# Tuning a minibinder against a transglutaminase-like protein

The target, a transglutaminase-like superfamily protein from Desulfovibrionaceae: MFDRKPTSFESCLEAASENTRVEVVHGWIWKEEQWEAHAWCEFDDRVIDLTESRHSMPKFDFYVKFKVDPKRCKRYTRLHFFELVGDEGHFGPFDKEFFFAASSATDPLERLQ

The starting design, a helical minibinder of 90 residues: SEYAAQYIRKYLVSDQLPRQVVKHAALAEEVERGKGRGEDVEEDIEELEEWKLLKPLMKRIIAKAEAWLRRNPPSPEEAAERERFERRRR

In silico complex, binder last:
């Protein structure tokens, strides 16, 4: 029970609490030479990821930078996210069979090696 | 888990719920004034309607976290460790 930085999944509680009309997205990002399970919020063409920045950034830039594959993402409306947090008692991922079905996926560029 | 329940209590109880209640009460007053002046308030009305659904969800999450913490009080060792850690941050 030590004071620690929230995970990206936990930080979506703050982002979705403060921002109307966001969607919560659970997916995978390429960071530090490995795939990392990650969560963020989206509003229009912007991403809010409080573990990376206090400011939103363009969705396109986030997706290119972190090699996000939309087919590996699960999307939740703001209200549905709060329902799931309440029902499940944690911050995600909520659909583990989908989320980990291809957790060992290789960076697309690595297959050329 | 204990961290998730503590985080929910700290964040939603101490910060977000009170702040959002005040914000939306003020927004409701602004919407009524804007209607009286014939202003376009549709987006603000939509936000108020979403808040009507979100507020009880936040309250339910808080209640579950508080119930969990009551059923799972920290051990004396955990309580002492937390107190030492928090004193260093003050």
């Amino acid at each position: 029970m030590f004071d620690r930085k929230p995970t990206s999944f936990e930080s979506c509680l703050e982002a979705a609490s403060e921002n109307t009309r966001v969607e919560v997205v659970h997916g995978w990002i390429w960071k530090e030479e490995q795939w990392e399970a990650h969560a963020w919020c989206e509003f229009d063409d912007r991403v809010i990821d409080l573990t990376e920045s206090r400011h939103s950034m363009p969705k396109f830039d986030f997706y290119v930078k972190f090699k996000v594959d939309p087919k590996r993402c699960k999307r939740y409306t703001r209200l549905h996210f709060f329902e799931l947090v309440g029902d499940e008692g944690h911050f995600g991922p909520f659909d583990k069979e989908f989320f980990f079905a291809a957790s060992s996926a290789t960076d697309p560029l690595e297959r050329l090696q | 888990s204990e961290y998730a329940a503590q985080y929910i209590r700290k964040y939603l109880v101490s910060d977000q719920l009170p702040r959002q209640v005040v914000k939306h009460a003020a927004l409701a007053e602004e919407v009524e004034r804007g209607k009286g002046r014939g202003e376009d308030v549709e987006e603000d009305i939509e936000e108020l309607e979403e808040w009507k659904l979100l507020k009880p969800l936040m309250k339910r999450i808080i209640a579950k976290a508080e119930a969990w913490l009551r059923r799972n009080p920290p051990s004396p060792e955990e309580a002492a460790e937390r107190e030492r850690f928090e004193r260093r941050r003050r």

The site on the target has a nonpolar patch made of Leu13, Leu79, Phe82, Val85 and Phe91. It also offers the acidic Glu10, Glu14, Glu18 and Asp87, the basic Arg21 and Arg78, and an N-terminal loop bearing Phe2. The binder's first helix lies along target residues 10 to 18, its second covers Leu79 and Phe82, and its third reaches the N-terminal loop.

Every structure and outcome here is a computed prediction, and none comes from an experiment.

## Trial 1: Met58→Val

Met58→Val, in the second helix, comes out far behind the starting design in the prediction. Methionine touches both Ser17 and Phe82 of the target, whereas valine reaches only Phe82. Contacts also disappear at binder Tyr7, Glu50 and Leu57. The short, branched side chain probably cannot span the two target helices.

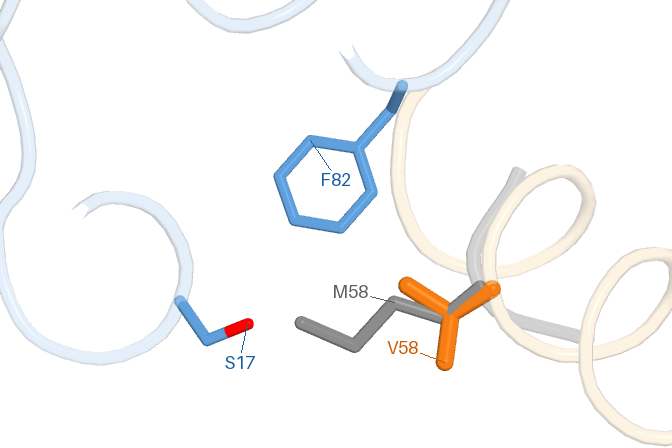
Met58→Val, with the old side chain in gray, the new one in orange, and target Ser17 and Phe82 in blue. Only one of the repeated predictions is pictured each time, with dashes for its possible hydrogen bonds; some don't hold up in repeat predictions, and the text doesn't count them.

## Trial 2: Glu46→His + Glu47→His

The prediction puts Glu46→His + Glu47→His far behind the starting design. Position 46 gives up its salt bridge to target Arg21, while His47 keeps the contact with target Thr20 and adds one with Arg21. Binder Glu43 picks up a bridge to that arginine, but Glu50 loses its hydrogen bond to Thr20. Removing two negative charges near an arginine may be the cost, though the mutations cannot be judged separately.

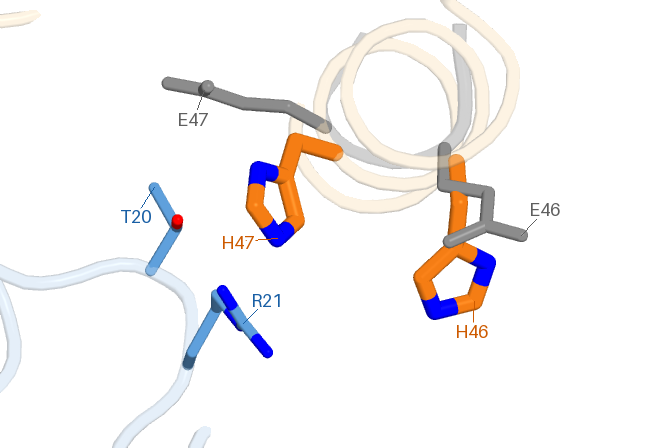
Glu46→His + Glu47→His beside target Thr20 and Arg21.

## Trial 3: Gln20→Arg + Arg89→Glu

With Gln20→Arg + Arg89→Glu, the design falls far behind in the prediction. Position 20 only grazes target Ser17 and Glu18 with either side chain, and position 89 has no lasting contact before or after. Binder Glu50 loses its hydrogen bond to target Thr20, and Leu57 parts from target Leu79, but contacts at the mutated positions do not explain so large a drop.

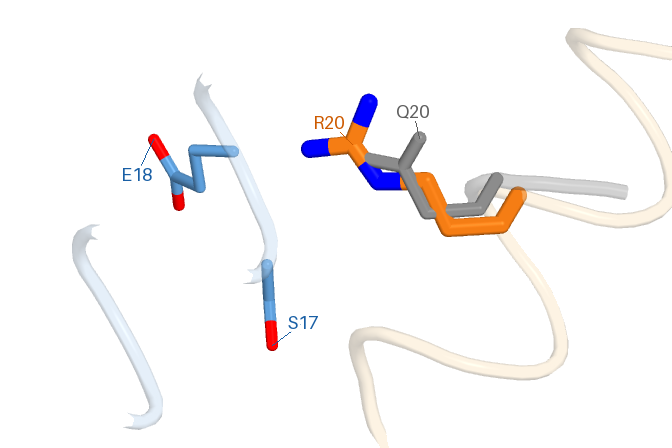
Gln20→Arg near target Ser17 and Glu18.

## Trial 4: Tyr11→Arg

Tyr11→Arg, in the first helix, comes out ahead in the prediction and becomes the best design so far. Tyrosine rests against target Glu14 and hydrogen-bonds to Glu18. Arginine instead forms a salt bridge with Glu14, and binder Tyr7 gains a hydrogen bond to the backbone of target Glu10. A positive charge suits this acidic stretch, but the benefit may equally come from removing a bulky ring and letting the helix settle.

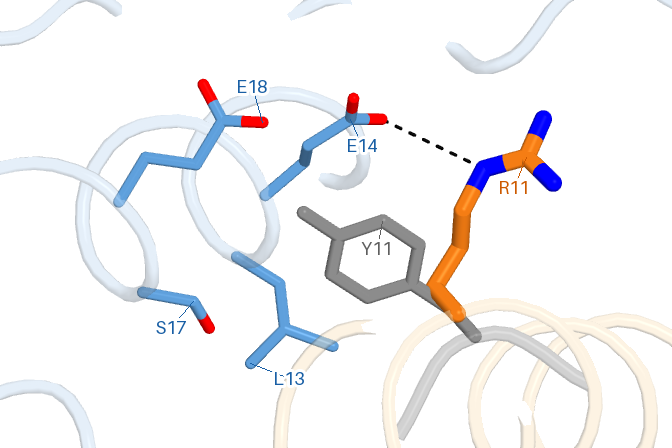
Tyr11→Arg with target Leu13, Glu14, Ser17 and Glu18.

## Trial 5: Leu12→Met

Leu12→Met is level with the best design so far in the prediction, so leucine stays. Both side chains lie against target Leu13. They are similar in size and both nonpolar, which probably makes them interchangeable for this contact.

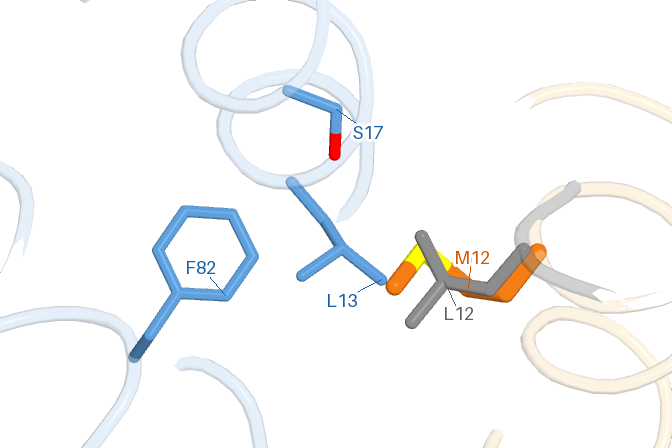
Leu12→Met among target Leu13, Ser17 and Phe82.

## Trial 6: Arg11→Asn

The prediction hardly moves with Arg11→Asn, and arginine is retained. Asparagine still touches target Glu14 but cannot form the salt bridge. Since a small neutral residue does about as well, the earlier gain seems to owe more to replacing tyrosine than to pairing charges.

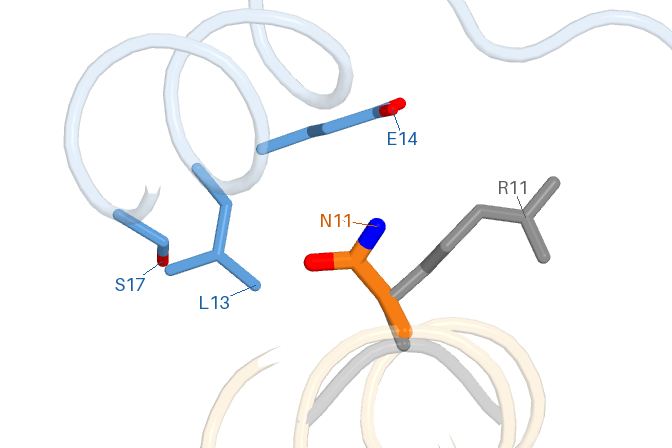
Arg11→Asn next to target Leu13, Glu14 and Ser17.

## Trial 7: Gln16→Tyr + Arg82→Tyr

Gln16→Tyr + Arg82→Tyr lands far behind the best design so far in the prediction. Tyr16 spreads over target Glu14, Ser17 and Glu18 but lacks glutamine's hydrogen bond to Glu18. In the third helix, Tyr82 reaches target Phe2, where arginine had no stable partner. Meanwhile, binder Tyr7 loses its hold on target Pro6 and Glu10. A ring at position 16 may displace the first helix, although either mutation could be responsible.

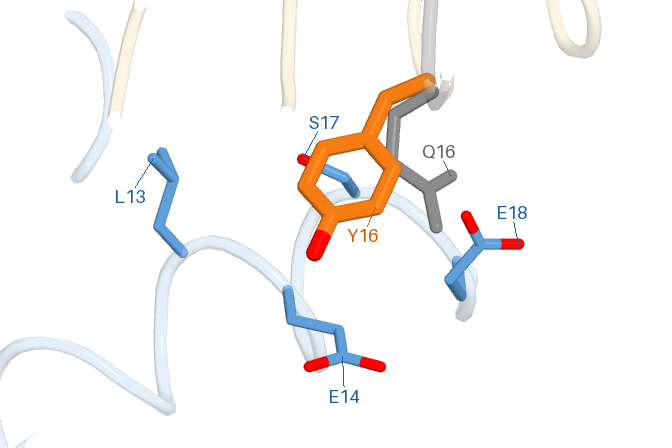
Gln16→Tyr with target Leu13, Glu14, Ser17 and Glu18.

## Trial 8: Leu57→Thr

In the prediction, Leu57→Thr comes out far behind. Threonine touches the same target residues as leucine, namely Leu79, Phe82 and Glu83, and nearby binder residues even add contacts. The partners alone therefore do not explain the result. A likely reason is that a smaller, partly polar side chain covers this nonpolar surface poorly, and threonine is also less favorable in a helix.

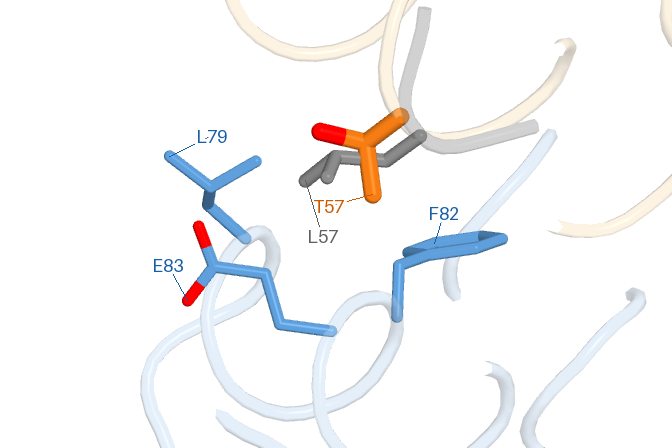
Leu57→Thr against target Leu79, Phe82 and Glu83.

## Trial 9: Leu54→Val

Leu54→Val finishes about even in the prediction and is not carried forward. Valine keeps leucine's contacts with target Leu79 and Phe82 and adds one with Arg78. This position appears to tolerate a smaller side chain that is still nonpolar.

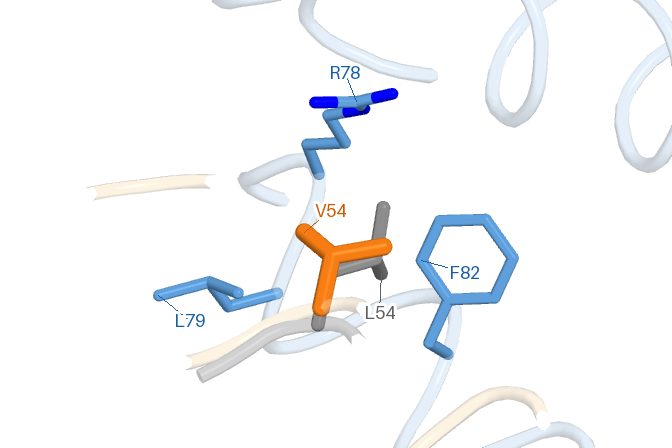
Leu54→Val beside target Arg78, Leu79 and Phe82.

## Trial 10: Gln20→Tyr

Gln20→Tyr leaves the design far behind in the prediction. Where glutamine only brushes target Ser17 and Glu18, tyrosine presses on both, hydrogen-bonding to the Ser17 backbone and to Glu18. However, binder Gln16 loses its contact with Ser17 and its bond to Glu18, and Tyr7 loses its bond to the backbone of target Glu10. The ring seems to gain its contacts at its neighbors' expense.

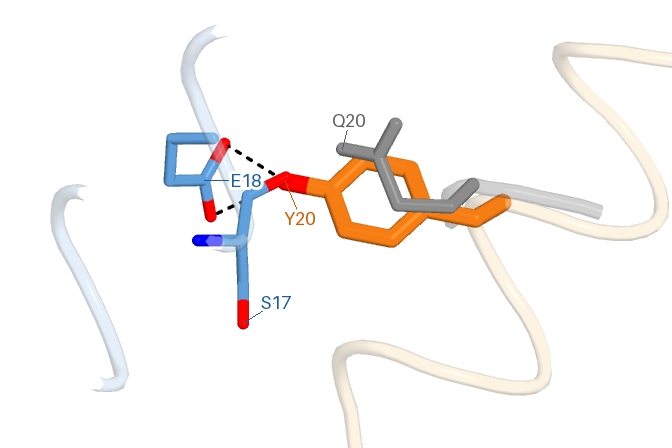
Gln20→Tyr with target Ser17 and Glu18.

## Trial 11: Glu43→Tyr + Leu54→Met

Together, Glu43→Tyr + Leu54→Met come out far behind in the prediction. Tyr43 leans on target Arg21 in place of a salt bridge, and binder Glu50 loses a hydrogen bond to that arginine's backbone. Met54 touches target Arg78, Leu79 and Phe82, just as the tolerated valine does. This casts suspicion on the lost charge pair, though methionine is not tested alone.

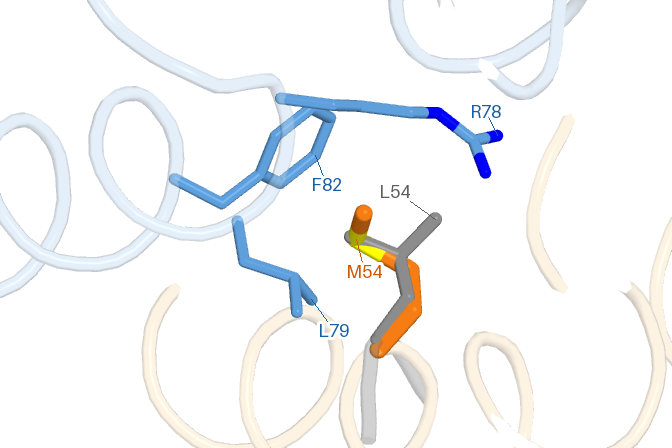
Leu54→Met beside target Arg78, Leu79 and Phe82.

## Trial 12: Arg9→Gln + Arg82→Glu

Arg9→Gln + Arg82→Glu moves ahead in the prediction, and both mutations join Arg11 in the best design so far. Neither of the replaced arginines has a lasting target contact. Gln9 now lies against target Gly89 and Phe91, and Glu82 against target Phe2.

The binder also shifts on the site. Its Ala4 meets target Met1 and Phe2, and its Gln6 bonds to the backbone of target Gly89, while its Tyr3 and Tyr7 give up earlier contacts. The gain may come from this closer engagement of the target's loops, but neither mutation can be credited alone.

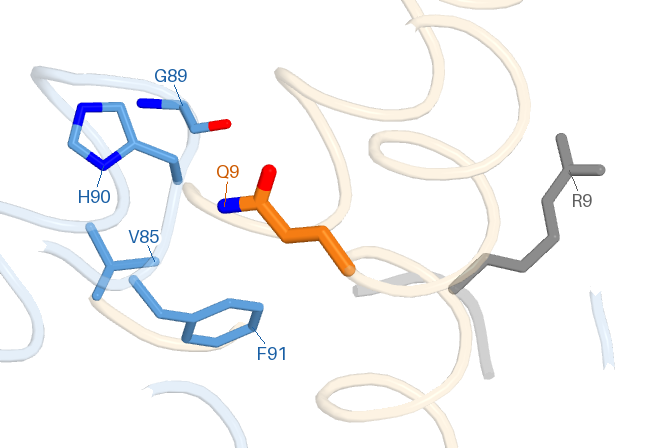
Arg9→Gln near target Val85, Gly89, His90 and Phe91, with the old binder overlaid on the new pose.

## Trial 13: Glu82→Gly

Glu82→Gly comes out behind the best design so far in the prediction. With no side chain, position 82 loses target Phe2. The binder moves again, undoing the contacts of its Ala4 and Gln6 as its Tyr7 returns to target Pro6 and Glu10. Glutamate may help hold the newer pose, either through its contact or because it supports a helix better than glycine.

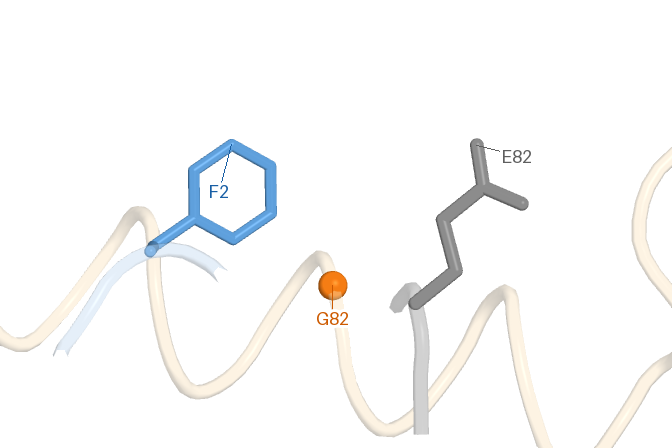
Glu82→Gly next to target Phe2.

## Trial 14: Phe85→Arg

The prediction places Phe85→Arg, in the third helix, behind the best design so far. Phenylalanine sits against target Phe2 and Asp3, whereas arginine only skims Met1 and Asp3 and forms no salt bridge. The pose shifts, and binder Ala4 and Gln6 lose their loop contacts. Aromatic packing appears more useful here than a positive charge near the aspartate.

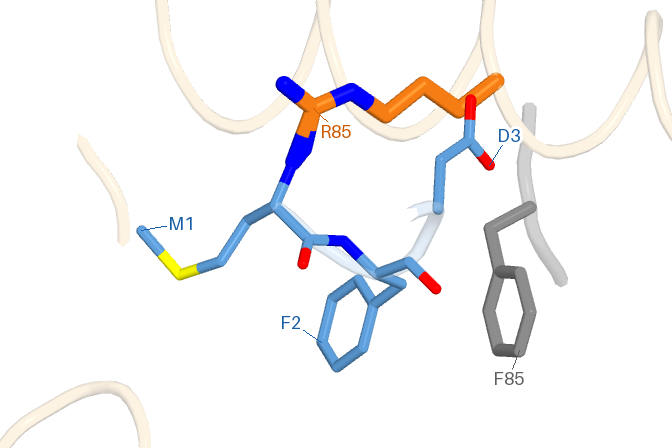
Phe85→Arg near target Met1, Phe2 and Asp3, with the old binder overlaid on the new pose.

## Trial 15: Val13→Ile + Glu50→Ile

With Val13→Ile + Glu50→Ile, the design drops behind in the prediction. Binder Ile13 keeps valine's contact with target Leu13 and adds Phe91, although binder Leu12 loses that same ring. Ile50 still touches target Leu79 but gives up the salt bridge to Arg78. The missing bridge is a plausible cost, though rearranged contacts along the first helix could also contribute.

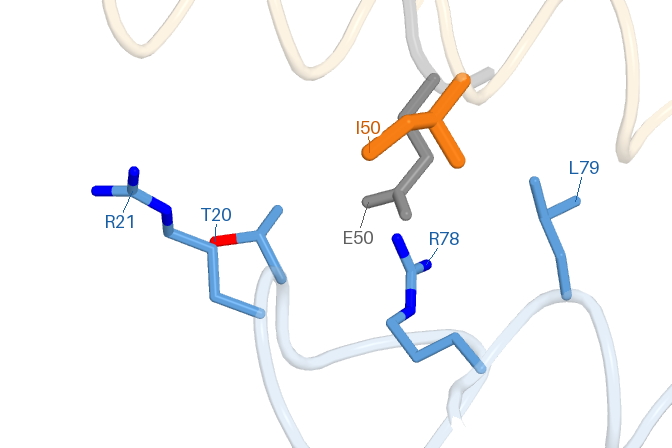
Glu50→Ile among target Thr20, Arg21, Arg78 and Leu79.

## Trial 16: Gln20→Arg

On its own, Gln20→Arg comes out level in the prediction, and glutamine stays. Arginine keeps the contact with target Ser17 and adds Glu18 without a salt bridge, while binder Lys23 and Arg60 lose hydrogen bonds to the target backbone. This hints that Arg89→Glu, or the combination, causes the drop in trial 3, but the surrounding design has changed since then.

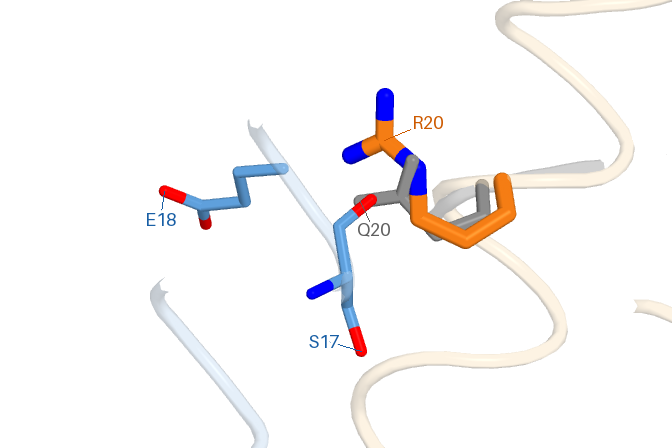
Gln20→Arg beside target Ser17 and Glu18.

## Trial 17: Lys23→Arg

Lys23→Arg is neither ahead nor behind in the prediction and is not kept. Lysine hydrogen-bonds to the backbone of target Glu18. Arginine loses that bond and sits near the like charge of target Arg78. Both changes look unfavorable, so the even result suggests that this position contributes little.

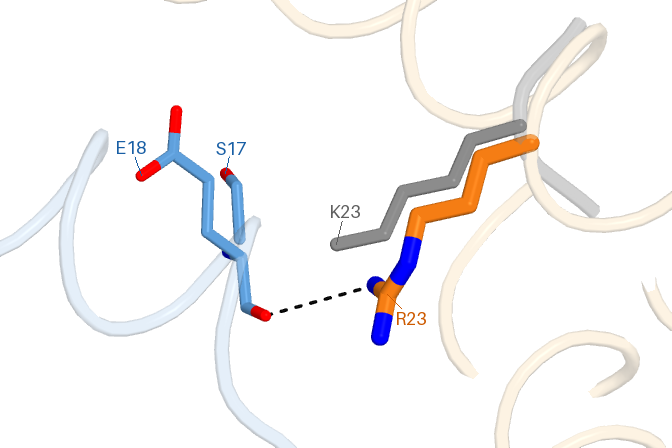
Lys23→Arg near target Ser17 and Glu18.

## Trial 18: Ala4→Glu + Lys64→Arg

Ala4→Glu + Lys64→Arg roughly ties in the prediction, leaving the best design so far unchanged. Glu4 preserves the contacts with target Met1 and Phe2 and bonds to the Met1 backbone, but binder Glu81 loses its own bond there. Arg64 engages target Gly86 just as lysine does. The net effect seems to be one hydrogen bond traded for another.

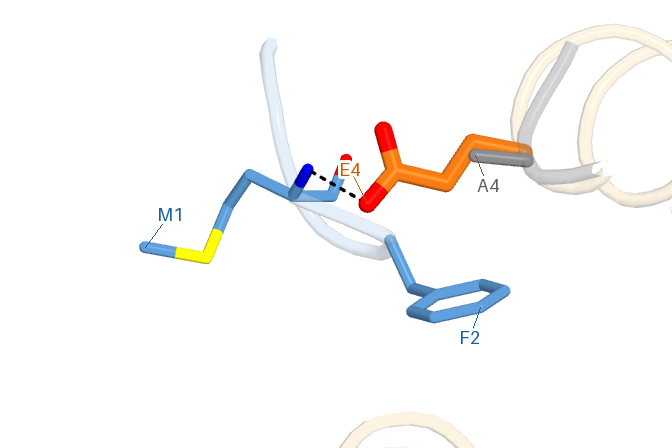
Ala4→Glu with target Met1 and Phe2.

## Trial 19: Gln16→Arg + Arg60→Lys

Gln16→Arg + Arg60→Lys comes out far behind in the prediction. Arg16 forms salt bridges with target Glu14 and Glu18 but leaves Ser17. Lys60 keeps the bridge to target Asp87, yet loses arginine's contact with Gly86 and its bond to the Glu83 backbone. Binder Gln9, Leu12 and Gln20 also shed contacts. Crowding at position 16, lysine's more limited hydrogen bonding, or both may outweigh the new charge pairs.

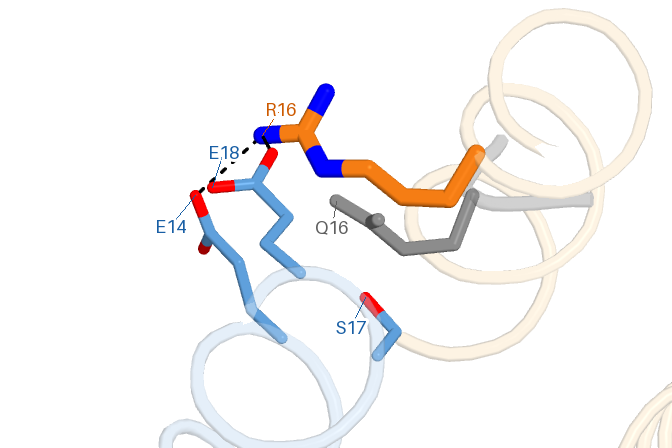
Gln16→Arg with target Glu14, Ser17 and Glu18.

## The final design

The best design overall comes from trial 12 and carries Arg9→Gln + Tyr11→Arg + Arg82→Glu. It comes out far ahead of the start in the prediction, and its interface is modelled with confidence. In this pose, binder Arg11 bonds to the backbone of target Phe2 instead of pairing with Glu14.

Final sequence: SEYAAQYIQKRLVSDQLPRQVVKHAALAEEVERGKGRGEDVEEDIEELEEWKLLKPLMKRIIAKAEAWLRRNPPSPEEAAEEERFERRRR

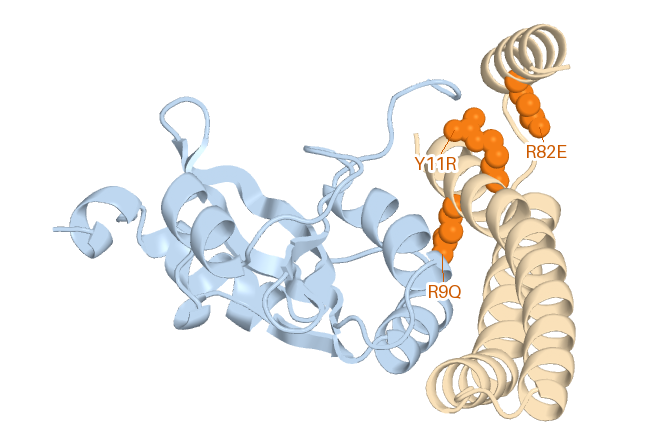
The final complex, with the target in pale blue, the binder in pale orange, and the side chains of Arg9→Gln + Tyr11→Arg + Arg82→Glu as orange spheres.

## What this target wants from a binder

The predictions favor a nonpolar face on the second helix, with Leu53, Leu54, Leu57, Met58 and Ile61 covering target Leu79, Phe82 and Val85. Position 54 accepts valine, but 57 and 58 appear to need longer nonpolar side chains. Around this face, the favored designs keep complementary charges: binder Glu43 and Glu46 for target Arg21, Glu50 for target Arg78, and Arg60 for target Asp87. The evidence for these charges comes only from paired mutations.

On the first helix, the predictions favor leucine or methionine at 12, arginine or asparagine over tyrosine at 11, glutamine at 16, and glutamine or arginine at 20. At the target's loops, they favor binder Gln9 and Glu82 together, facing target Phe91 and Phe2 respectively, with the ring of binder Phe85 also against Phe2.

They weigh against tyrosines facing the target's Glu14 to Glu18 stretch, glycine at binder position 82, arginine at 85, and removal of the acids opposite the target's arginines. They also give little reason to add a hydrogen bond or salt bridge when neighboring residues lose their own contacts in exchange.